Fitting a helical minibinder to single-stranded DNA-binding protein

The target is a bacterial single-stranded DNA-binding protein, and the site poses a problem of mixed chemistry. Its strands and loops present aromatic rings and greasy patches among charged groups and hydroxyls. A binder has to cover the former while giving the latter suitable partners, and ours attempts this with two helices and 65 residues.

Target sequence: MNKAILMGRLTKEPELRYTSTNNTPVCSFTLAVNRAFSKQGEEKQADFIPVVAWSKLAEFCGKYFQKGRQVAIVGRIQTRTWDDNEGKRHYVTEVIAEEAHFADSKKSDETSAKPTFGGGSSGEDGFYPIGDDDELPF

Starting binder: SSSEESDAEFERKAEATARYLGEKFDLREQIDAAEEDGSPEAQAEIPELFKRLVELQEEWRAIIS

A model of the two together, with the target as the first chain:
């Protein structure tokens, strides 16, 4: 089981791009995730977590997420390694989003669920199932 | 005050992380293109591109640490 669960605020606007090789949507954004406690409350309070979403989820995040928005991400941790010319091993760790939710609970508990982009009909609230009719990246 | 200093630190780290993600995407695109090309010249570029990706990550980690 590999799951990462994050709640935090976007630090900047998400960046939606498309790969040149396969024209696959990719959305990148950063969450500032507050630590459970901090001294003085001003320094080192948040971890900056880069998050990547693919395919339909990427388009959802690129369309609906915005700087300052509190969101929740369920995803997985992916580690990649490279050996350089000298045989030294390097590591890159990423969070790959699998679910994305708005988490503005104090403001949205009664009025605005942001649109959930589901089964492709506009004008109706839908669910956003990952992997239902869509291929996951990998 | 410390609140204002904390906001500046936050924005600095946020900007660094956004730049990291953008440049990382560009490097990944270059690696993917070289792998798809498959020529000996393109294949020879791939180790350098990975080295740049690792350097980028290390620079970013130093900024946000």
């Amino acid at each position: 089981m590999n799951k990462a669960i994050l709640m935090g605020r976007l630090t900047k606007e998400p960046e939606l791009r498309y790969t040149s090789t396969n024209n696959t949507p990719v959305c990148s954004f950063t969450l500032a995730v507050n630590r459970a406690f901090s001294k003085q409350g001003e320094e080192k309070q948040a971890d900056f977590i880069p998050v990547v979403a693919w395919s339909k989820l990427a388009e959802f995040c690129g369309k609906y997420f915005q700087k300052g928005r509190q969101v929740a991400i369920v995803g997985r941790i992916q580690t990649r390694t490279w050996d350089d010319n000298e045989g030294k091993r390097h590591y890159v760790t990423e969070v790959i989003a699998e679910e994305a939710h708005f988490a503005d609970s104090k403001k949205s508990d009664e009025t605005s669920a942001k649109p959930t982009f589901g089964g492709g009909s506009s004008g109706e609230d839908g669910f956003y199932p990952i992997g239902d009719d869509d291929e996951l990246p990998f | 005050s410390s609140s204002e200093e904390s906001d500046a630190e936050f924005e600095r780290k946020a900007e660094a992380t956004a730049r990291y993600l953008g440049e990382k995407f560009d490097l990944r695109e270059q690696i993917d293109a070289a792998e798809e090309d498959g020529s000996p010249e393109a294949q020879a570029e791939i180790p350098e591109l990975f080295k740049r990706l690792v350097e980028l990550q290390e620079e970013w980690r130093a900024i946000i640490s």

All structures and outcomes here are computed predictions, with no measured affinity behind them. Each candidate is made from the baseline, the best design so far, and compared with it. Edits always refer to binder residues.

1. Does V54I confer improved recognition of the target? Result: No, predicted recognition worsens sharply. In the baseline, V54 on the second helix rests against target H90. Isoleucine adds only one carbon, yet the candidate has no reliably modelled binding position. The fit may be too snug for a larger branched side chain, though no new contacts are available to confirm this.

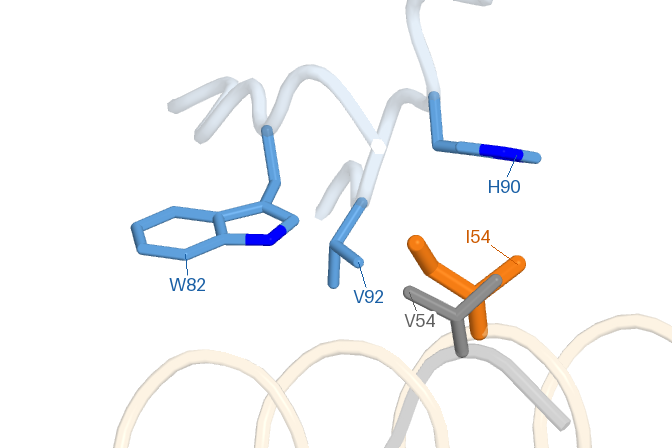
V54I near target W82, H90 and V92, with the old side chain gray, the new one orange and target residues blue. Dashes in these pictures mark polar contacts in a single prediction; the text goes by what most predictions agree on, which may be fewer bonds.

2. How would binding shift if the binder took on D32F? Result: It would likely weaken a great deal. D32, on the first helix, has no consistent contact with the target, but with phenylalanine there the model cannot place the binder convincingly. The contacts do not explain why, and the baseline keeps its aspartate.

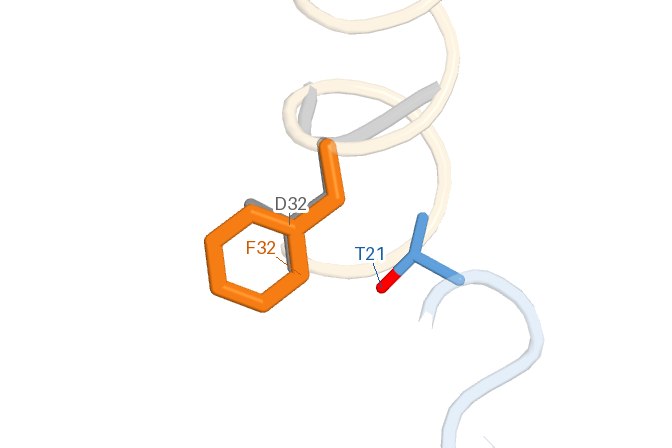
D32F laid onto the earlier design's pose, near target T21.

3. Is E58P favourable or unfavourable for binding? Result: Strongly unfavourable, by prediction. E58 makes no lasting target contact, yet the proline version yields no trustworthy complex. Proline lacks the backbone NH that a helix needs for hydrogen bonding, so it plausibly distorts the second helix right beside binder Q57, which does reach the target.

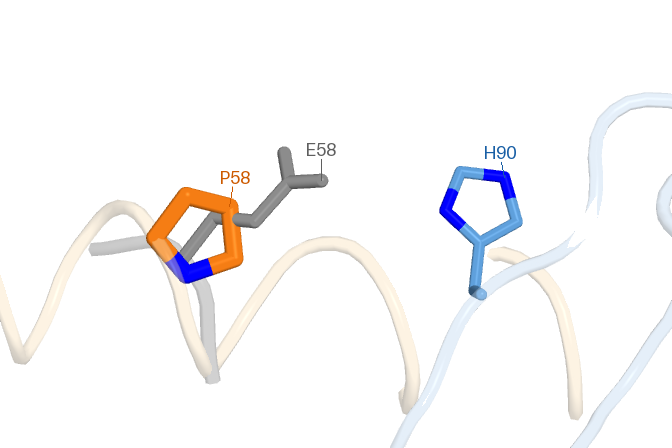
E58P laid onto the earlier design's pose, near target H90.

4. Would R28N strengthen how the binder grips the target? Result: Yes, the modelled grip is much stronger. R28, on the first helix, holds its positive charge close to that of target R80. Neutral N28 forms a hydrogen bond with that same arginine. Trading a repulsion for an attraction is the likely source of the gain, and R28N enters the baseline.

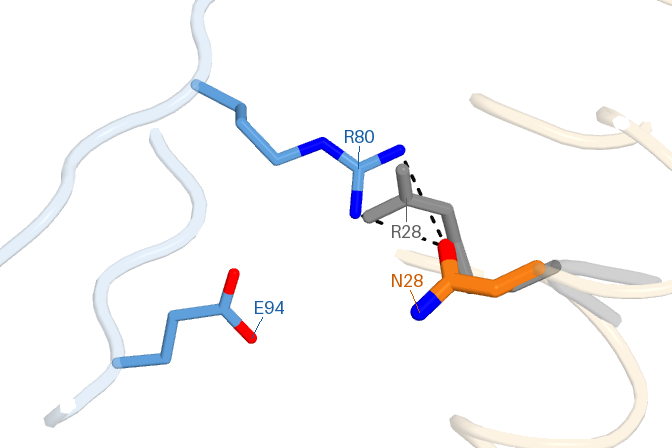
R28N with target R80 and E94.

5. Does A33R make a better, worse or equivalent binder? Result: Equivalent, as computed. A33 on the first helix only grazes target T21, and arginine does little more, brushing target S20 and T21. Binder E36 also settles against T21, without evident benefit. The long side chain seems to find no real partner at this edge, so alanine stays.

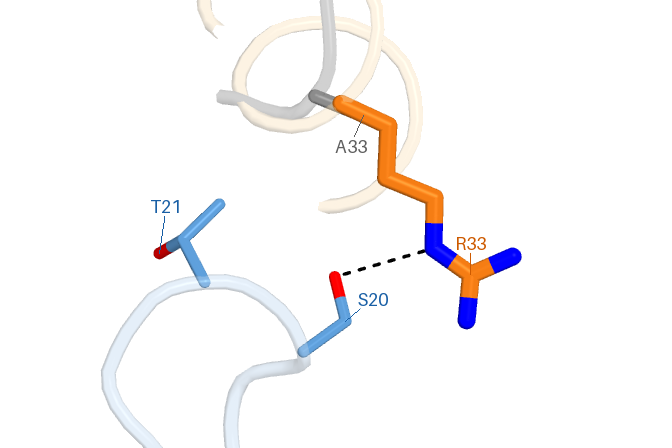
A33R beside target S20 and T21.

6. Are E11Q, F25H and D32S together a good idea or a bad idea for binding? Result: A bad idea; predicted binding drops steeply. All three lie on the first helix. In the baseline, E11 and D32 merely skim target K12 and T21, respectively, while F25 lies against target R17 and V26. The candidate has no dependable binding position. Making the ring at 25 smaller and more polar is a reasonable suspect, but two negative charges disappear as well, and the effects cannot be separated.

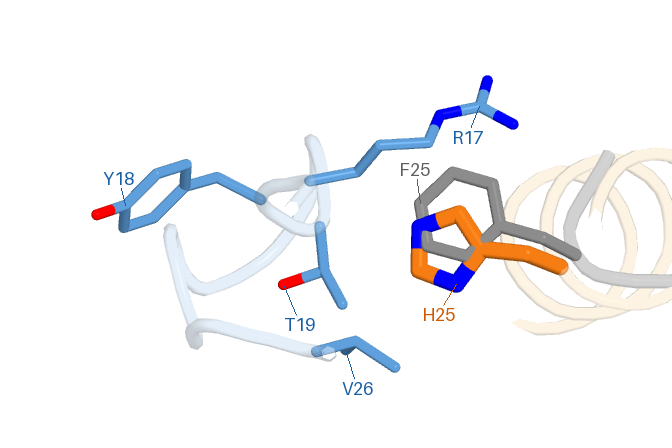
F25H laid onto the earlier design's pose, with target R17, Y18, T19 and V26.

7. Does E29D improve recognition of the target? Result: Yes, predicted recognition improves. E29, on the first helix, leans on target T19 and hydrogen-bonds to the backbone and side chain of target S20. Aspartate preserves all this and also nestles against S20. Elsewhere, the backbone of binder G22 gains a hydrogen bond to target R17, while binder A18 eases off target K12. The shorter acid may let the helix sit closer to this loop. E29D joins the baseline.

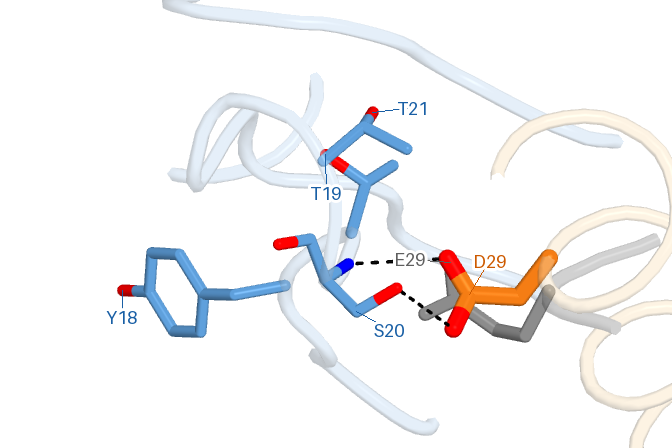
E29D with target Y18, T19, S20 and T21.

8. How would binding respond to E5M? Result: It would probably not shift. E5, early in the first helix, has no regular target partner, and methionine only just reaches target K44. So glancing a touch presumably buries too little surface to matter, and the edit is set aside.

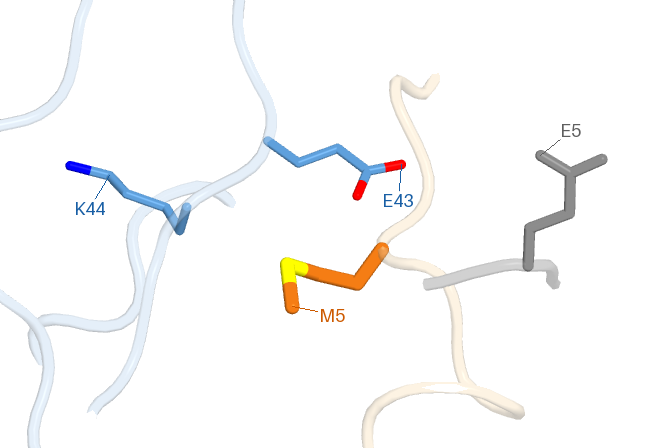
E5M near target E43 and K44, with the old binder laid onto the new pose.

9. Is K51M favourable or unfavourable? Result: Neither; it looks neutral in the model. K51 on the second helix lies against target W82, whereas methionine lies against target H90. Binder P47 and F50 pick up packing with target W82 and T81, respectively, and binder S1 hydrogen-bonds to target E43. A longer roll of contacts need not mean a better design, and K51 remains.

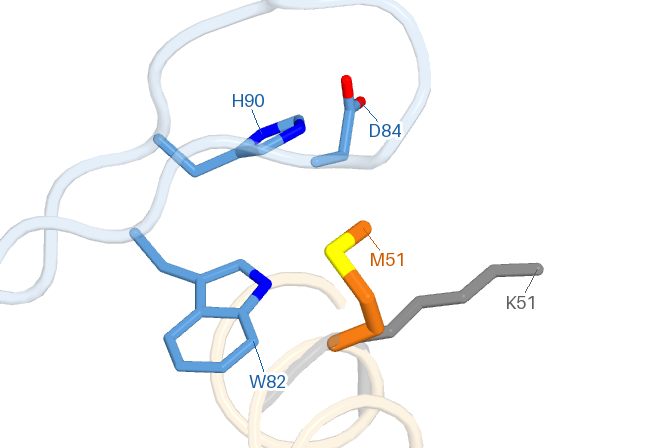
K51M with target W82, D84 and H90.

10. Would D29H tighten the binder's hold? Result: No, it is expected to weaken the hold severely. D29 fits against target T19 and S20 and hydrogen-bonds to the latter. With histidine, no convincing complex emerges. A bulkier, mostly neutral ring is probably a poor substitute for a carboxylate that accepts hydrogen bonds from the loop.

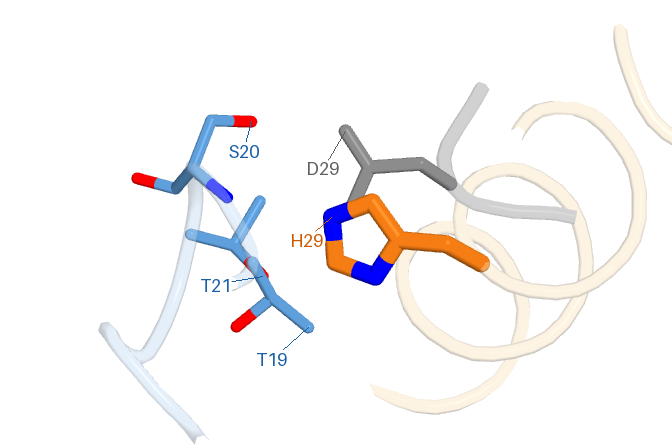
D29H with target T19, S20 and T21.

11. Is the binder better, worse or equivalent with Q57W? Result: Worse, according to the prediction. Q57, on the second helix, hydrogen-bonds to the backbone of target Y91 and T93 and rests on V92. Tryptophan packs against Y91 and V92 but gives up those bonds, and binder L53 loses its contact with V92. An amide can both donate and accept along an exposed strand backbone, and extra greasy surface apparently cannot replace that.

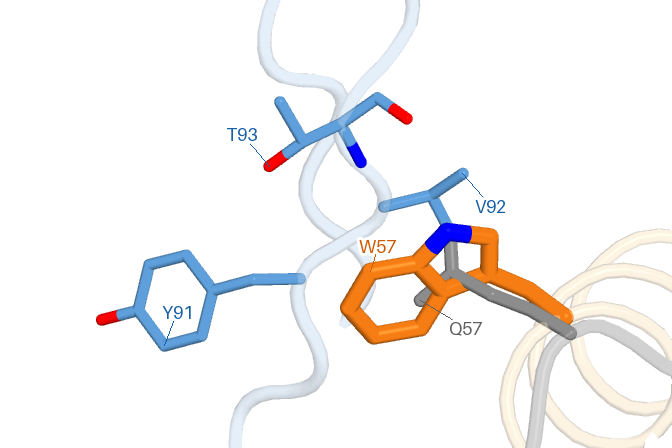
Q57W with target Y91, V92 and T93.

12. What about P47G: good idea or bad? Result: Neither, really; computed binding holds steady. P47 on the second helix has only a faint contact with target W82, and the same is true of glycine. The proline ring seems to contribute little to the interface, but removing it brings no gain, so it stays.

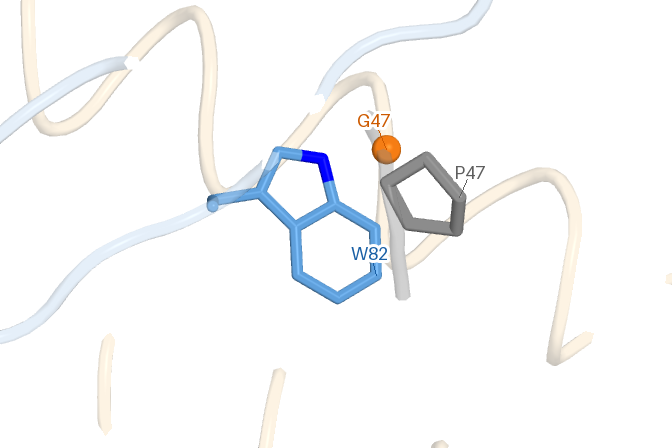
P47G beside target W82.

13. Does D29Y give better recognition? Result: No, modelled recognition is far worse. Tyrosine still packs against target T19 and S20, but the aspartate's hydrogen bonds to S20 vanish. The bond from binder G22 to target R17 goes too, while binder A18 returns to target K12. With both acids outperforming both rings at position 29, this loop appears to favour a carboxylate over aromatic bulk.

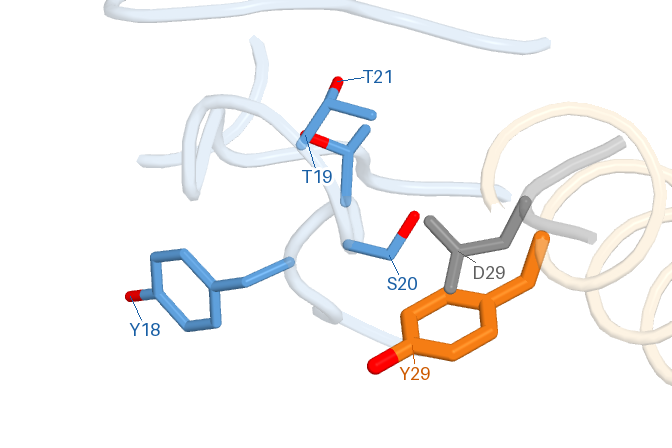
D29Y with target Y18, T19, S20 and T21.

14. How would binding change with K24A? Result: It would likely weaken substantially. K24, on the first helix, hydrogen-bonds to the backbone of target T93 and lies against target E94. Alanine reaches neither. Hydrogen bonds are also lost between binder G22 and target R17, and between binder Q57 and target Y91. The long, positively charged side chain may therefore help seat both helices.

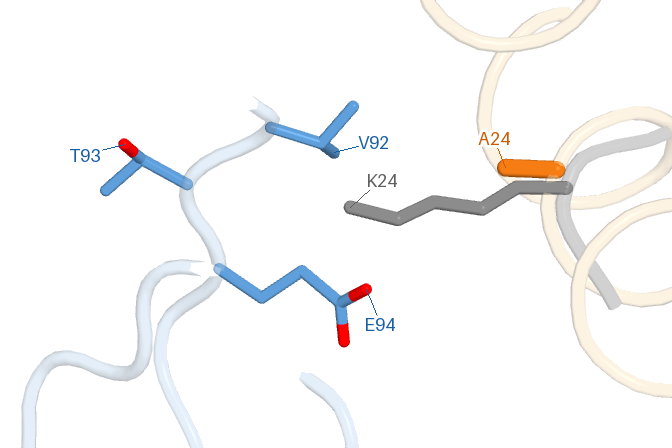
K24A with target V92, T93 and E94.

15. Is the combination of S3P, T17S and G22S favourable or unfavourable? Result: Favourable, in the prediction. All three sit on the first helix. Position 3 stays clear of the target before and after. Binder S17 keeps the threonine's contact with target T30 but loses the one with P50. Binder S22 only grazes target E15 and R17, without the glycine's backbone hydrogen bond to R17. Meanwhile, binder A14 and F25 gain packing with target K12 and Y18, respectively, and binder E15 and F50 lose packing with target K12 and R80. The helix may be settling into a better position, but no single edit can be credited. All three pass into the baseline.

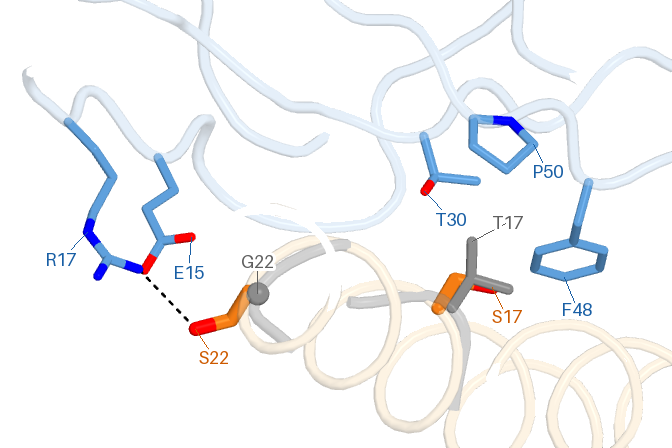
T17S and G22S with target E15, R17, T30, F48 and P50.

16. Would S2P strengthen the grip? Result: No, predicted binding stays roughly where it was. Position 2 lies in the loop ahead of the first helix, and neither serine nor proline engages the target. Proline is probably harmless here because there is no helix to interrupt. The baseline keeps S2.

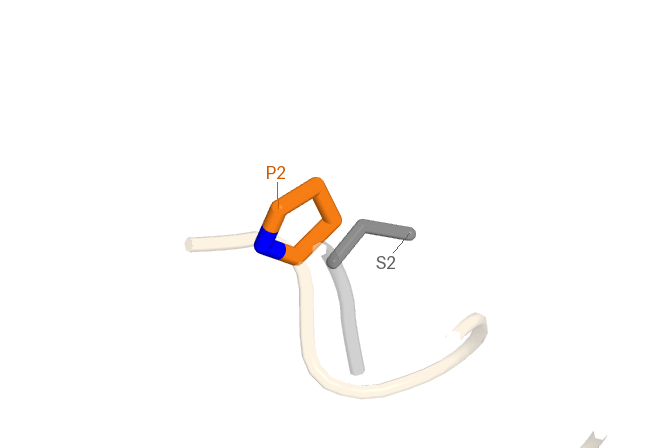
S2P, with no target residue close enough to be drawn.

17. Do A14V, K24M and Q57M make a better, worse or equivalent binder? Result: A much worse one, as modelled. In the baseline, A14 sits against target T11 and K12, K24 forms a salt bridge with target E94, and Q57 hydrogen-bonds to the backbone of target Y91 and T93. The candidate finds no credible binding position. Methionine cannot reproduce those polar interactions, which fits the earlier setbacks at 24 and 57. Valine could also crowd position 14, so the blame cannot be apportioned.

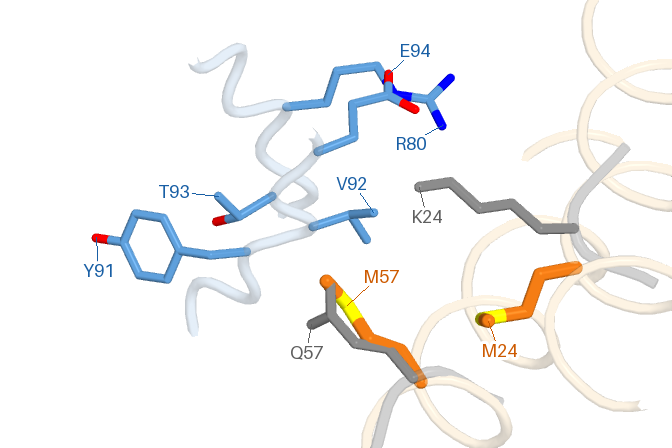
Q57M and K24M laid onto the earlier design's pose, with target R80, Y91, V92, T93 and E94.

18. Is E15D a good or bad idea for binding? Result: Neither; expected affinity is about the same. Binder E15, on the first helix, forms a salt bridge with target K12, and aspartate maintains it. The flexible lysine can presumably meet an acid of either length. The edit is not carried forward.

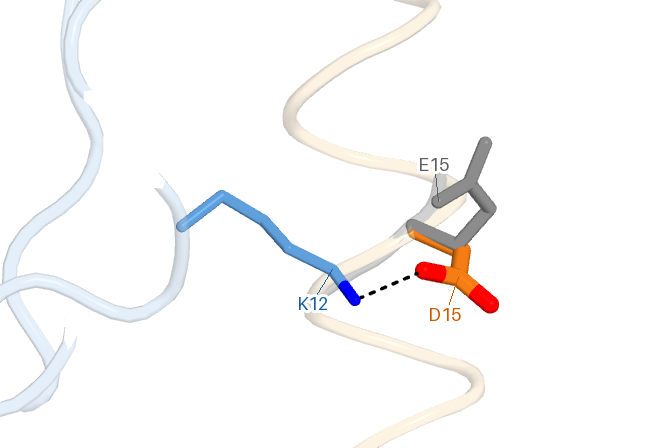
E15D with target K12.

19. Does A18M improve recognition of the target? Result: No; predicted recognition is essentially unaffected. A18 on the first helix has only slight contact with target K12, while methionine packs against both K12 and target F29. However, binder E15 loses its salt bridge to K12. The gain and loss may cancel, and alanine stays.

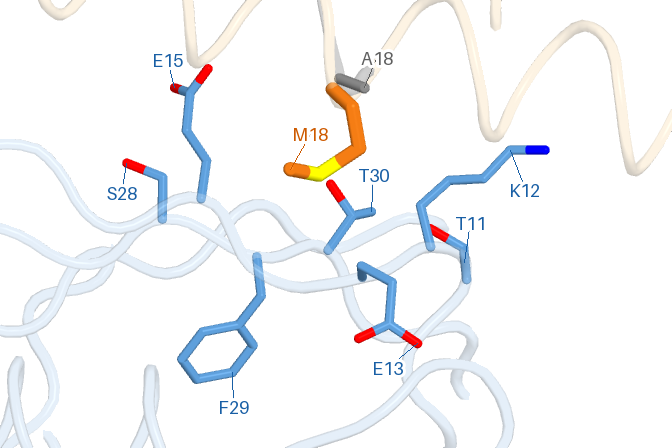
A18M with target T11, K12, E13, E15, S28, F29 and T30.

The best design overall is candidate 15, which carries S3P, T17S, G22S, R28N and E29D. It is predicted to bind far better than the starting design, and its interface is modelled with confidence.

Final binder: SSPEESDAEFERKAEASARYLSEKFDLNDQIDAAEEDGSPEAQAEIPELFKRLVELQEEWRAIIS

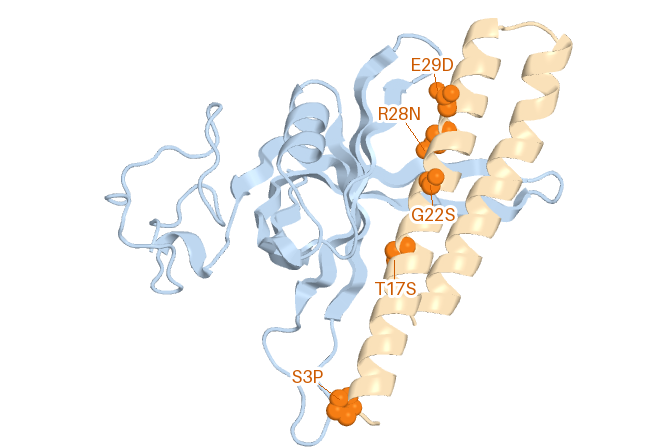
The whole final complex, with the target pale blue, the binder pale orange and side chains that differ from the start as orange spheres.

So what does this target want? The predictions favour well-matched polar side chains at a few binder positions: a neutral asparagine at 28 beside target R80, a short acid at 29 for the T19 and S20 loop, lysine at 24 near E94, and glutamine at 57 along the backbone of Y91 and T93. The final model also pairs binder E11 and E15 with target K12, and binder D26 with target R17, though position 15 accepts either acid.

Nonpolar packing supplies much of the rest. Binder F10 covers target A32 and F48, binder Y20, L21 and W60 gather around target P50, and binder F25 lies against target R17, Y18, T19 and V26. On the second helix, F50, L53 and V54 meet target W82, V92 and H90, respectively. Most of these were never edited individually, so their importance is inferred from the model.

The predictions argue against a positive charge beside target R80, rings at binder position 29, and trading the polar reach of 24 or 57 for nonpolar side chains. They also disfavour isoleucine at 54, phenylalanine at 32 and proline at 58. The substitutions tried at 2, 5, 18, 33, 47 and 51 are tolerated but bring no predicted gain.